Student: A tyrosine on one of the target's helices lies between both helices of this 85-residue minibinder. The target is a glycosyl transferase family 1 domain-containing protein from Pseudomonadota.

Target sequence: MLPNLVTGFQGEPADIRDLQLPERYWLAVGTREPRKNIPWFVAAWQAARQQSPDVPELVLIGAPEHLPSELRAVHGLHFLNDLSDSQLHGVYRQAQRLWQPSYAEGFGLPVIEALSVGTPVAVASGSALDEITPAGSPRFSPTDSAALSQLMVQLASAPPEDPAPLKAWAAGYAEDAYRQRFNELLEELK

Starting binder: SLQAEKDALLRSYRIFFFGQLGYLLSLMRALRAALREGGSPDSPEAREARRVLLPLLRASYGEMERGSAAYNRRLAEIERRMAAQ

Structure prediction before any mutation:
């Protein structure tokens, strides 16, 4: 049984200085699947950067060739792929916030991974993401880009969040979380 | 390398596990929506949701147990090969 394998990263984060990332960045994961809503998200982020210099640069985990060609060389947009687990751990840990703009998700593993290392999140509303994300974490409509850009401007100057409650929340999704939720549902079905 | 194989296995299992947890949460959402729609736990909507969801819940448990067992077997094989180096 490997309980930590289920909730977050095993072992220590790698030193990621060789990745040459900016000092401040936001993170999003997945360039391949249309349901991840990444091109829409990047457009809102670009609009937000035009409104405020405080909006951080953006790092995407995924290959750039899965996106429209005009998005592959955007100023302040970075792509990472083929990362080891320890490098991914470091990239999540150093991000200022993980954004999950998916309009459909089965679970939203990147949200739990970010929270497990104390990184704040913001998620699209209306899916399973609502259930796995702390109540205090920002939500946005996955179809309202102007509202998303305004939220980005607001969050660009947000003070650092305490990582301890975020990590505690993610720990509730350990391997026992499936069994606990299963038993809760079984009781509700009686 | 064997470490790369182990890392890939771990990533694959995390995707599987959280996929199953997400499915379970979607079943919970469906039940709660039916309870709201019917206005009581004894409504026709709630009874139908229970009838449909119980077999799905049992199937989910079976898939979870099989997937975890498969992961543990593959992990043990990789670790034996690492110890033999």
């Amino acid at each position: 049984m490997l309980p930590n394998l289920v909730t977050g990263f095993q072992g220590e984060p790698a030193d990621i200085r060789d990745l040459q990332l900016p000092e401040r960045y936001w993170l999003a994961v997945g360039t391949r699947e249309p349901r991840k809503n990444i091109p829409w998200f990047v457009a809102a982020w670009q609009a937000a950067r035009q409104q405020s210099p405080d909006v951080p640069e953006l790092v995407l985990i995924g290959a750039p060739e899965h996106l429209p060609s005009e998005l592959r060389a955007v100023h302040g947009l970075h792509f990472l792929n083929d990362l080891s687990d320890s490098q991914l751990h470091g990239v999540y840990r150093q991000a200022q916030r993980l954004w999950q703009p998916s309009y459909a998700e089965g679970f939203g593993l990147p949200v739990i991974e970010a929270l497990s290392v104390g990184t704040p999140v913001a998620v699209a509303s209306g899916s399973a993401l609502d259930e796995i994300t702390p109540a205090g974490s920002p939500r946005f409509s996955p179809t309202d880009s102007a509202a998303l850009s305004q939220l980005m401007v607001q969050l660009a100057s947000a003070p650092p969040e305490d990582p301890a409650p975020l990590k505690a929340w993610a720990a509730g999704y350990a391997e026992d979380a499936y069994r606990q939720r299963f038993n809760e549902l079984l009781e509700e079905l009686k | 390398s064997l470490q790369a194989e182990k890392d890939a296995l771990l990533r694959s299992y995390r995707i599987f596990f959280f996929g199953q947890l997400g499915y379970l949460l979607s079943l919970m959402r469906a039940l709660r929506a039916a309870l709201r729609e019917g206005g009581s736990p004894d409504s026709p909507e709630a009874r139908e949701a229970r009838r449909v969801l119980l077999p799905l819940l049992r199937a989910s448990y079976g898939e979870m147990e099989r997937g975890s067992a498969a992961y543990n077997r593959r992990l043990a094989e990789i670790e034996r090969r690492m110890a033999a180096q």

How does the binder sit around that tyrosine?

Tutor: All structures and binding effects here come from computation, not measurement. That residue, target Tyr178, meets binder Phe17, Gln20, Leu24, Ser60, Tyr61 and Met64. The binder also covers target Phe107 and Leu109, and a hydrophobic stripe from target Phe182 to Leu189. Each step makes substitutions in the binder and is compared with the parent sequence, the best design so far.

Student: In short, what is the expected effect of Phe18Ile?

Tutor: It is expected to diminish binding greatly. Phe18 rests against target Thr7, Phe107 and Leu109, and with isoleucine the binder has no reliable placement. A shorter, branched side chain probably cannot cover this patch.

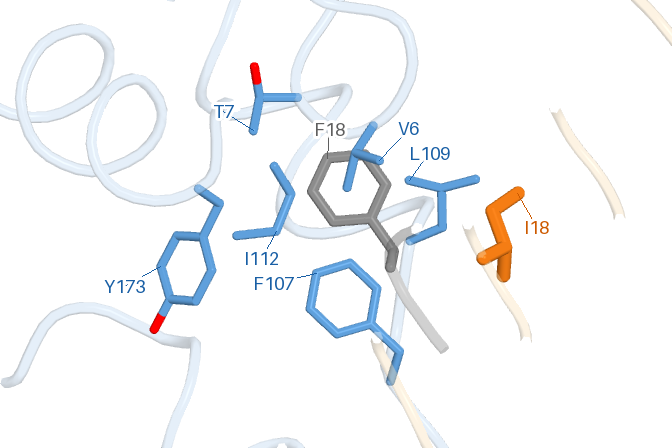
Phe18Ile, with the old side chain gray, the new one orange, and target residues including Phe107 and Leu109 blue. Each close-up shows one of several predicted models, with close polar atoms joined by dashes; the text follows the consensus of the predictions, so the two can differ.

Student: Could Arg50Leu cost the binder some of its grip?

Tutor: Yes, the predicted grip loosens sharply. Arg50, on the second helix, lies against target Leu189 and hydrogen-bonds to its backbone. Leucine's side chain cannot donate that bond, which may be why the variant's position is uncertain.

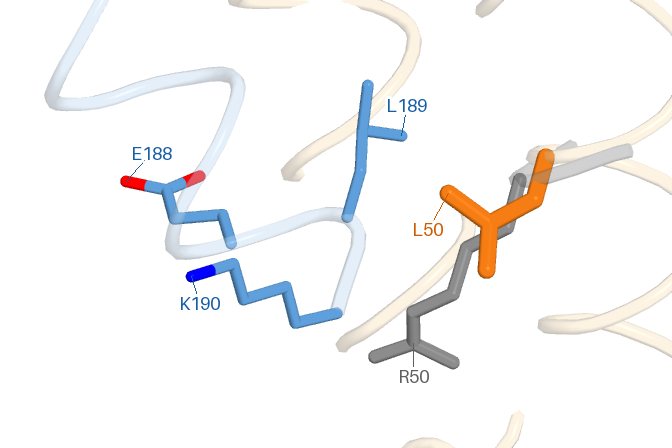
Arg50Leu laid onto the parent's pose, near target Glu188, Leu189 and Lys190.

Student: Arg14His: keep or toss?

Tutor: Toss; modelled binding worsens greatly. Arg14, on the first helix, hydrogen-bonds to the backbone of target Leu5 and Gly8. Histidine is probably too short to do the same, and no convincing complex emerges.

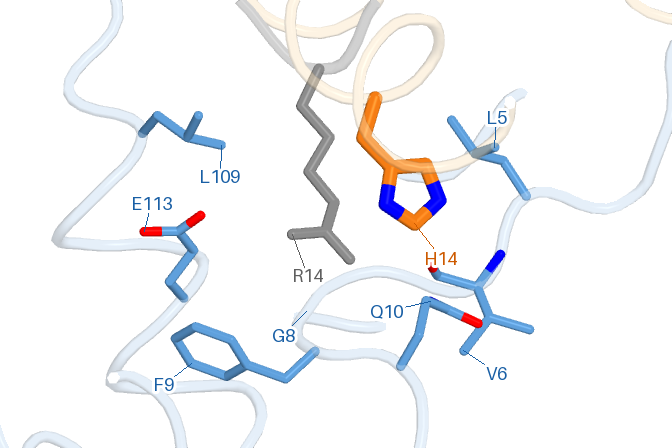
Arg14His near target Leu5, Gly8 and Glu113.

Student: Would Phe17Val, Tyr23His and Leu57Ala bind any differently from the parent sequence?

Tutor: Yes, more weakly in the prediction. Phe17 contacts target Glu175 and Tyr178, Leu57 covers target Phe182, Leu185 and Leu186, and Tyr23 has no lasting partner. The variant cannot be placed with confidence. Lost hydrophobic bulk is a plausible cause, but the effects are not separated.

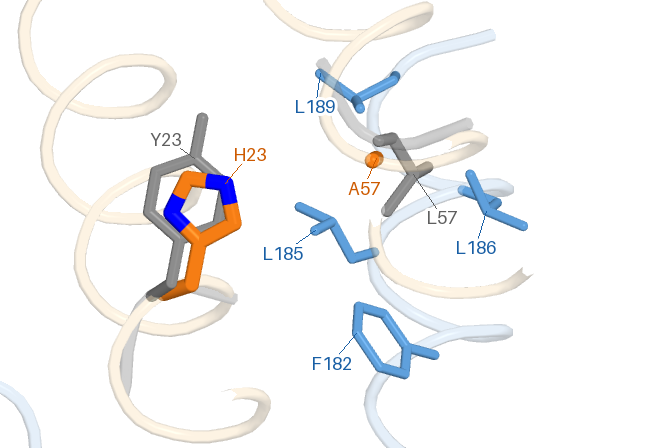
Leu57Ala and Tyr23His, with target Phe182, Leu185 and Leu186.

Student: What should Leu10Ser, Phe18Met and Met64Glu do to binding?

Tutor: They are expected to diminish it greatly. Binder Leu10 touches target Gln10, while binder Phe18 and Met64 meet target Phe107 and Tyr178 respectively. No dependable pose remains, perhaps because a ring is lost and two nonpolar contacts turn polar.

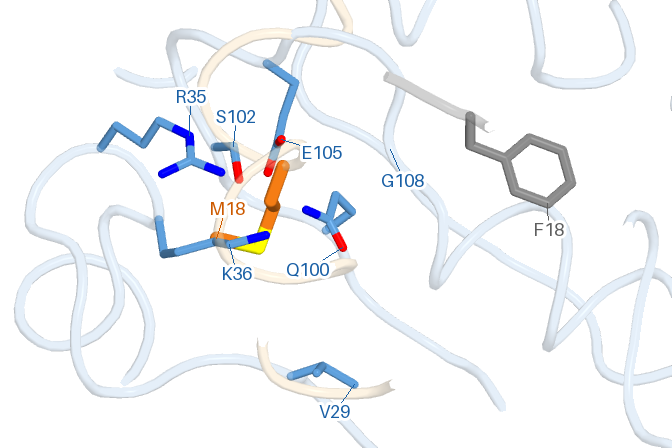
Phe18Met laid onto the parent's pose, with target residues including Arg35, Gln100 and Glu105.

Student: Could Leu25Lys, Arg29Ile and Tyr61Lys cost some grip?

Tutor: Yes, the computed grip is far looser. Leu25 contacts target Phe107, Arg29 forms a salt bridge with target Glu131, and Tyr61 lies against target Phe182. The binding mode becomes unclear. Removing a charge pair while putting lysines against aromatic rings is a likely explanation.

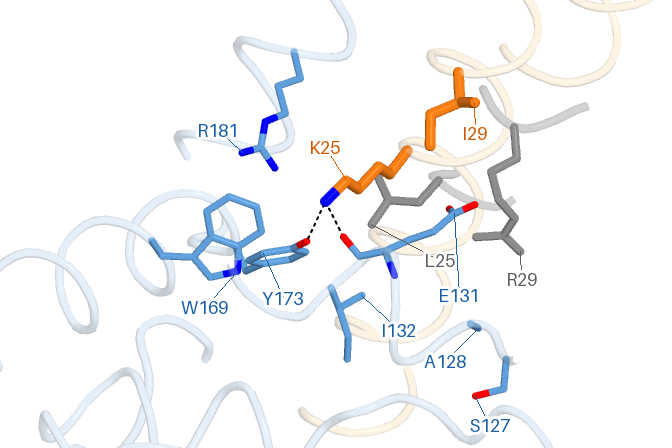
Leu25Lys and Arg29Ile near target Glu131, Ile132 and Tyr173.

Student: Leu24Tyr, Leu25Arg and Arg32Val: keep or toss?

Tutor: Toss; predicted binding is far worse. Leu24 nestles among target Tyr178, Arg181 and Phe182, Leu25 meets target Phe107, and Arg32 pairs with target Glu188. Crowding, a buried charge or the missing salt bridge could each account for the lack of a settled pose.

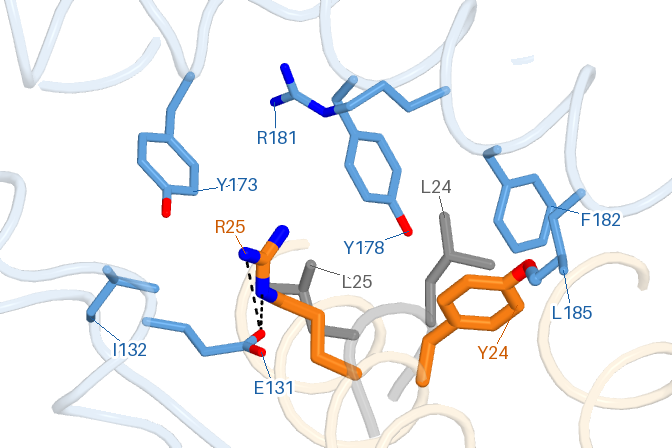
Leu24Tyr and Leu25Arg near target Tyr178, Arg181 and Phe182.

Student: Would Arg14Trp, Phe18Asn and Leu21Ile bind any differently?

Tutor: Yes, far more weakly, as modelled. The set replaces Arg14's hydrogen-bonding tip and Phe18's ring, and reshapes Leu21, which touches target Phe107, Tyr173 and Ala177. Without a trustworthy structure, the blame cannot be divided.

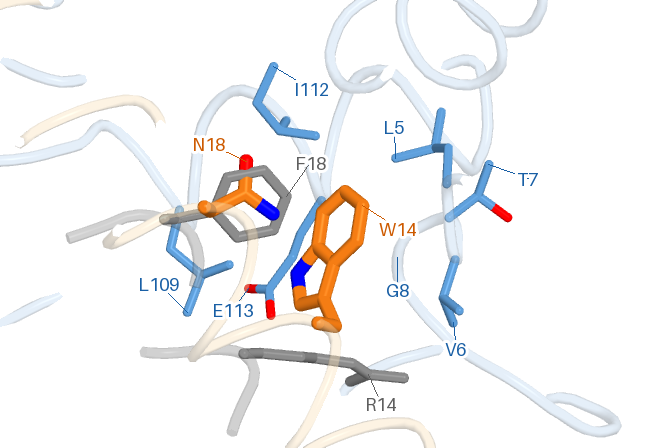
Arg14Trp and Phe18Asn near target Leu5, Gly8 and Leu109.

Student: What is the expected effect of Phe18Tyr?

Tutor: It is expected to enhance binding. Tyr18 retains the contacts with target Thr7, Phe107 and Leu109, adds target Ile112 and Tyr173, and hydrogen-bonds to the latter's backbone. Keeping the ring while adding a hydroxyl apparently outweighs losses elsewhere, including Arg32's salt bridge with target Glu188. Tyr18 joins the parent sequence.

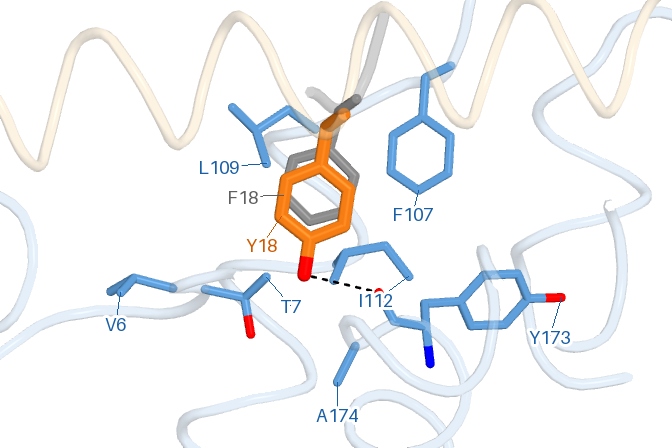
Phe18Tyr among target Phe107, Leu109, Ile112 and Tyr173.

Student: Could Asp7Glu cost the binder some grip?

Tutor: Yes, the predicted grip loosens greatly. Neither side chain holds a stable contact with the target, and the only loss is between binder Ser68 and target Pro3. The contacts do not explain so large a drop.

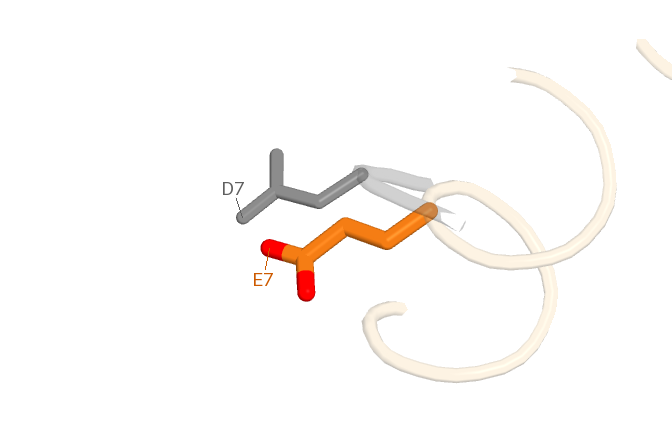
Asp7Glu, with no target residue close enough to draw.

Student: Met64Tyr: keep or toss?

Tutor: Keep; computed binding improves greatly. Met64 touches target Leu2 and Tyr178. Tyr64 stays against Tyr178, leans on target Glu175, and hydrogen-bonds to both Glu175 and target Arg179. A ring with a polar tip seems well suited to an aromatic surface edged with charges. Tyr64 is carried forward.

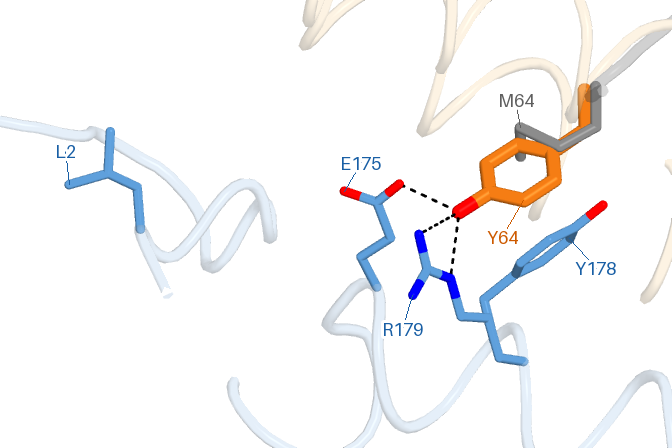
Met64Tyr beside target Glu175, Tyr178 and Arg179.

Student: Would Asp7Tyr, Leu10His and Arg11Ile bind differently from this parent sequence?

Tutor: Yes, much more weakly in the prediction. Arg11 hydrogen-bonds to the backbone of target Leu83 and touches target Asp85, whereas Ile11 engages nothing consistently. Position 7 only grazes the target either way, and His10 still meets target Gln10. Binder Arg14 also slips off target Gly8 and Phe9. Losing Arg11 is a reasonable suspect, though it is not isolated.

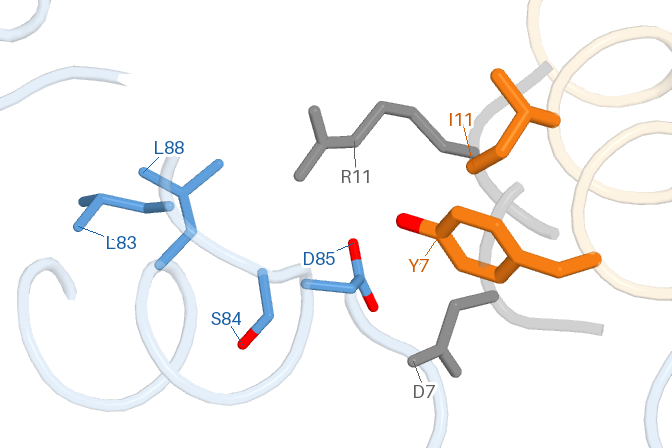
Arg11Ile and Asp7Tyr near target Leu83, Ser84 and Asp85.

Student: What should Leu10Gln do to binding?

Tutor: It is expected to have essentially no effect. Either side chain rests against the target's own Gln10, suggesting that this loop contact does not need a hydrophobic partner. The parent sequence stays as it is.

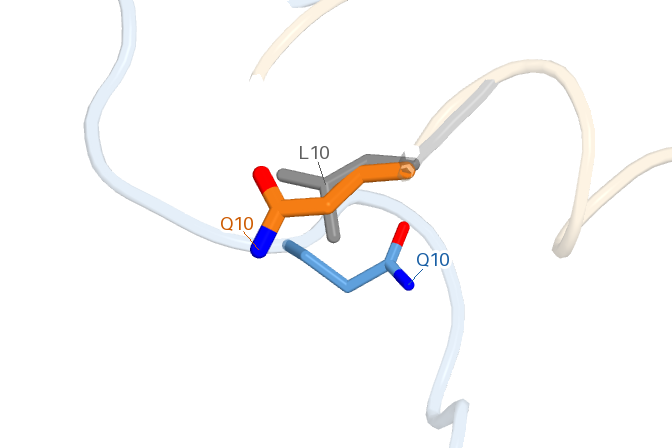
Binder Leu10Gln beside target Gln10.

Student: Could Tyr13Glu, Leu25Tyr and Leu53Phe cost some grip?

Tutor: Yes, the modelled grip loosens sharply. Tyr13 contacts target Val6 and hydrogen-bonds to target Glu175, while Leu25 and Leu53 meet target Phe107 and Leu189 respectively. The variant finds no clear seat. Glutamate may repel Glu175, and the rings may crowd spaces that fit leucine.

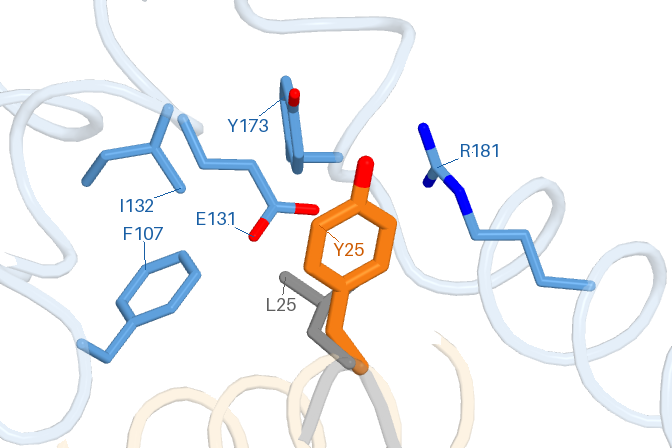
Leu25Tyr laid onto the parent's pose, near target Phe107, Ile132 and Tyr173.

Student: Leu10Gln, Leu31Trp and Leu56Lys: keep or toss?

Tutor: Keep; predicted binding improves. Leu31 touches target Glu188 and Leu189. Trp31 keeps both, reaches target Leu185 and hydrogen-bonds to Glu188, while binder Leu53 and Leu57 give up contact with Leu189. Binder Gln10 still meets target Gln10, and position 56 has no lasting contact before or after. Tryptophan's broad ring and NH group offer the likeliest explanation, but Lys56 may contribute. All three enter the parent sequence.

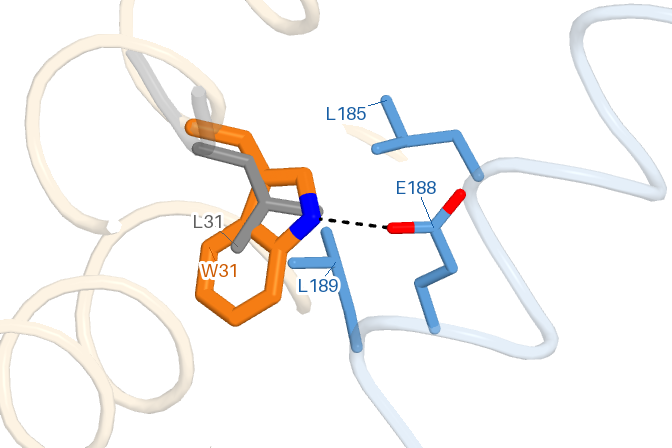
Leu31Trp against target Leu185, Glu188 and Leu189.

Student: Would Ile15Lys, Leu25Met and Met28Ile bind any differently?

Tutor: No, computed binding is about the same. Position 15 only brushes target Leu109 either way, and Ile28 keeps methionine's contacts with target Arg181 and Leu185. Met25 extends beyond target Phe107 to Glu131, Ile132 and Tyr173, but binder Arg32 loses its salt bridge with Glu131. These changes may cancel, and none is carried forward.

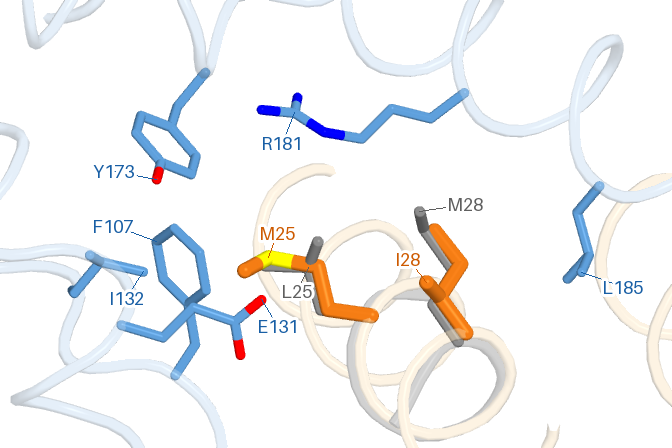
Leu25Met and Met28Ile near target Phe107, Glu131, Arg181 and Leu185.

Student: What is the expected effect of Arg50Ile, Leu57Phe and Tyr64Phe?

Tutor: They are expected to diminish binding greatly. The new side chains cannot make Arg50's hydrogen bond to the backbone of target Glu188, or Tyr64's to target Glu175 and Arg179. Phe57 may also overfill leucine's place against target Phe182, Leu185 and Leu186. With no reliable pose, these remain inferences.

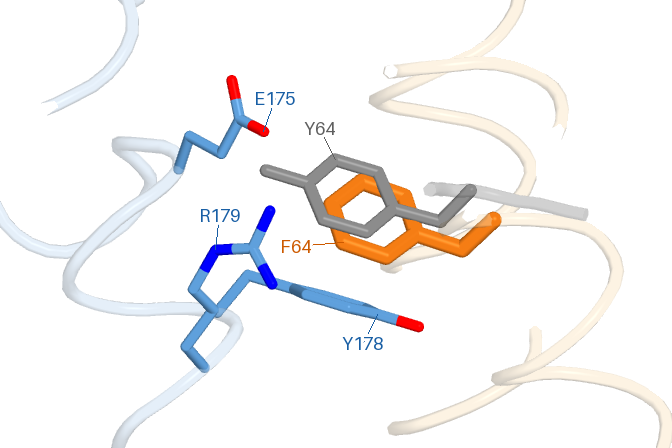
Tyr64Phe near target Glu175, Tyr178 and Arg179.

Student: Could Tyr18Met, Arg58Glu and Tyr64Leu cost some grip?

Tutor: Yes, the predicted grip is far looser. Met18 still touches target Phe107 and Leu109, but lacks tyrosine's contacts with target Val6 and Ile112 and its backbone hydrogen bond, which in this parent goes to target Gly8. Leu64 meets target Leu2 and Tyr178 without bonding to Glu175 or Arg179. Arg58 only skims target Leu186 and Lys190, and Glu58 holds no contact. The missing tyrosines probably matter most.

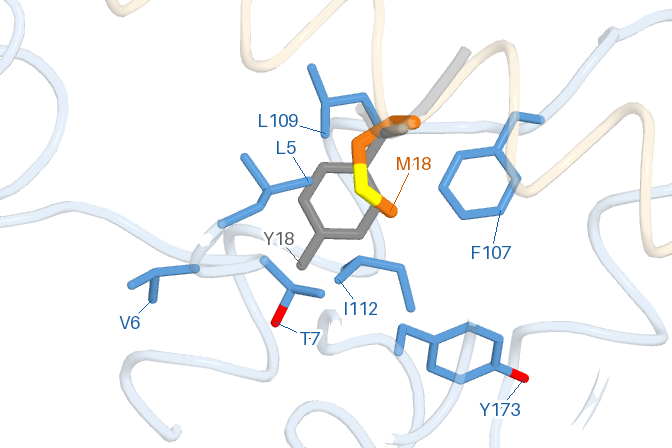
Tyr18Met among target Thr7, Phe107, Leu109 and Ile112.

Student: Which design ranks highest overall?

Tutor: The one carrying Leu10Gln, Phe18Tyr, Leu31Trp, Leu56Lys and Met64Tyr. Its predicted binding is far better than the start's, and its interface is modelled with confidence.

Its sequence: SLQAEKDALQRSYRIFFYGQLGYLLSLMRAWRAALREGGSPDSPEAREARRVLLPKLRASYGEYERGSAAYNRRLAEIERRMAAQ

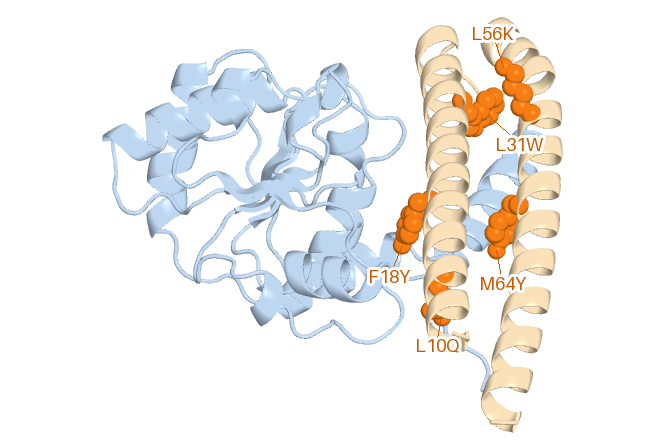
The whole final complex, with the target pale blue, the binder pale orange and side chains that differ from the start as orange spheres.

Student: So what does this target want from a binder?

Tutor: The predictions favor aromatic side chains that can also hydrogen-bond. The clearest cases are binder Tyr64, beside target Glu175, Tyr178 and Arg179, and binder Tyr18, against target Phe107, Leu109 and Ile112. Binder Trp31 near target Glu188 fits the pattern, though its evidence comes from a combination.

They also favor arginine at binder positions 14 and 50, and probably 11, where a long donor can reach target backbone or acidic groups. Between these anchors, binder Phe17 and leucines 21, 24, 25 and 57 cover the hydrophobic surface. Position 10 tolerates glutamine, and 25 appears to accept methionine.

The predictions argue against removing the ring at 18, shortening those arginines or making Asp7Glu, whose penalty is unexplained. Less certainly, since the substitutions come in groups, they disfavor losing the hydroxyl at 64, placing charge at 25 or 61, and putting bulky rings at 24, 25 or 57.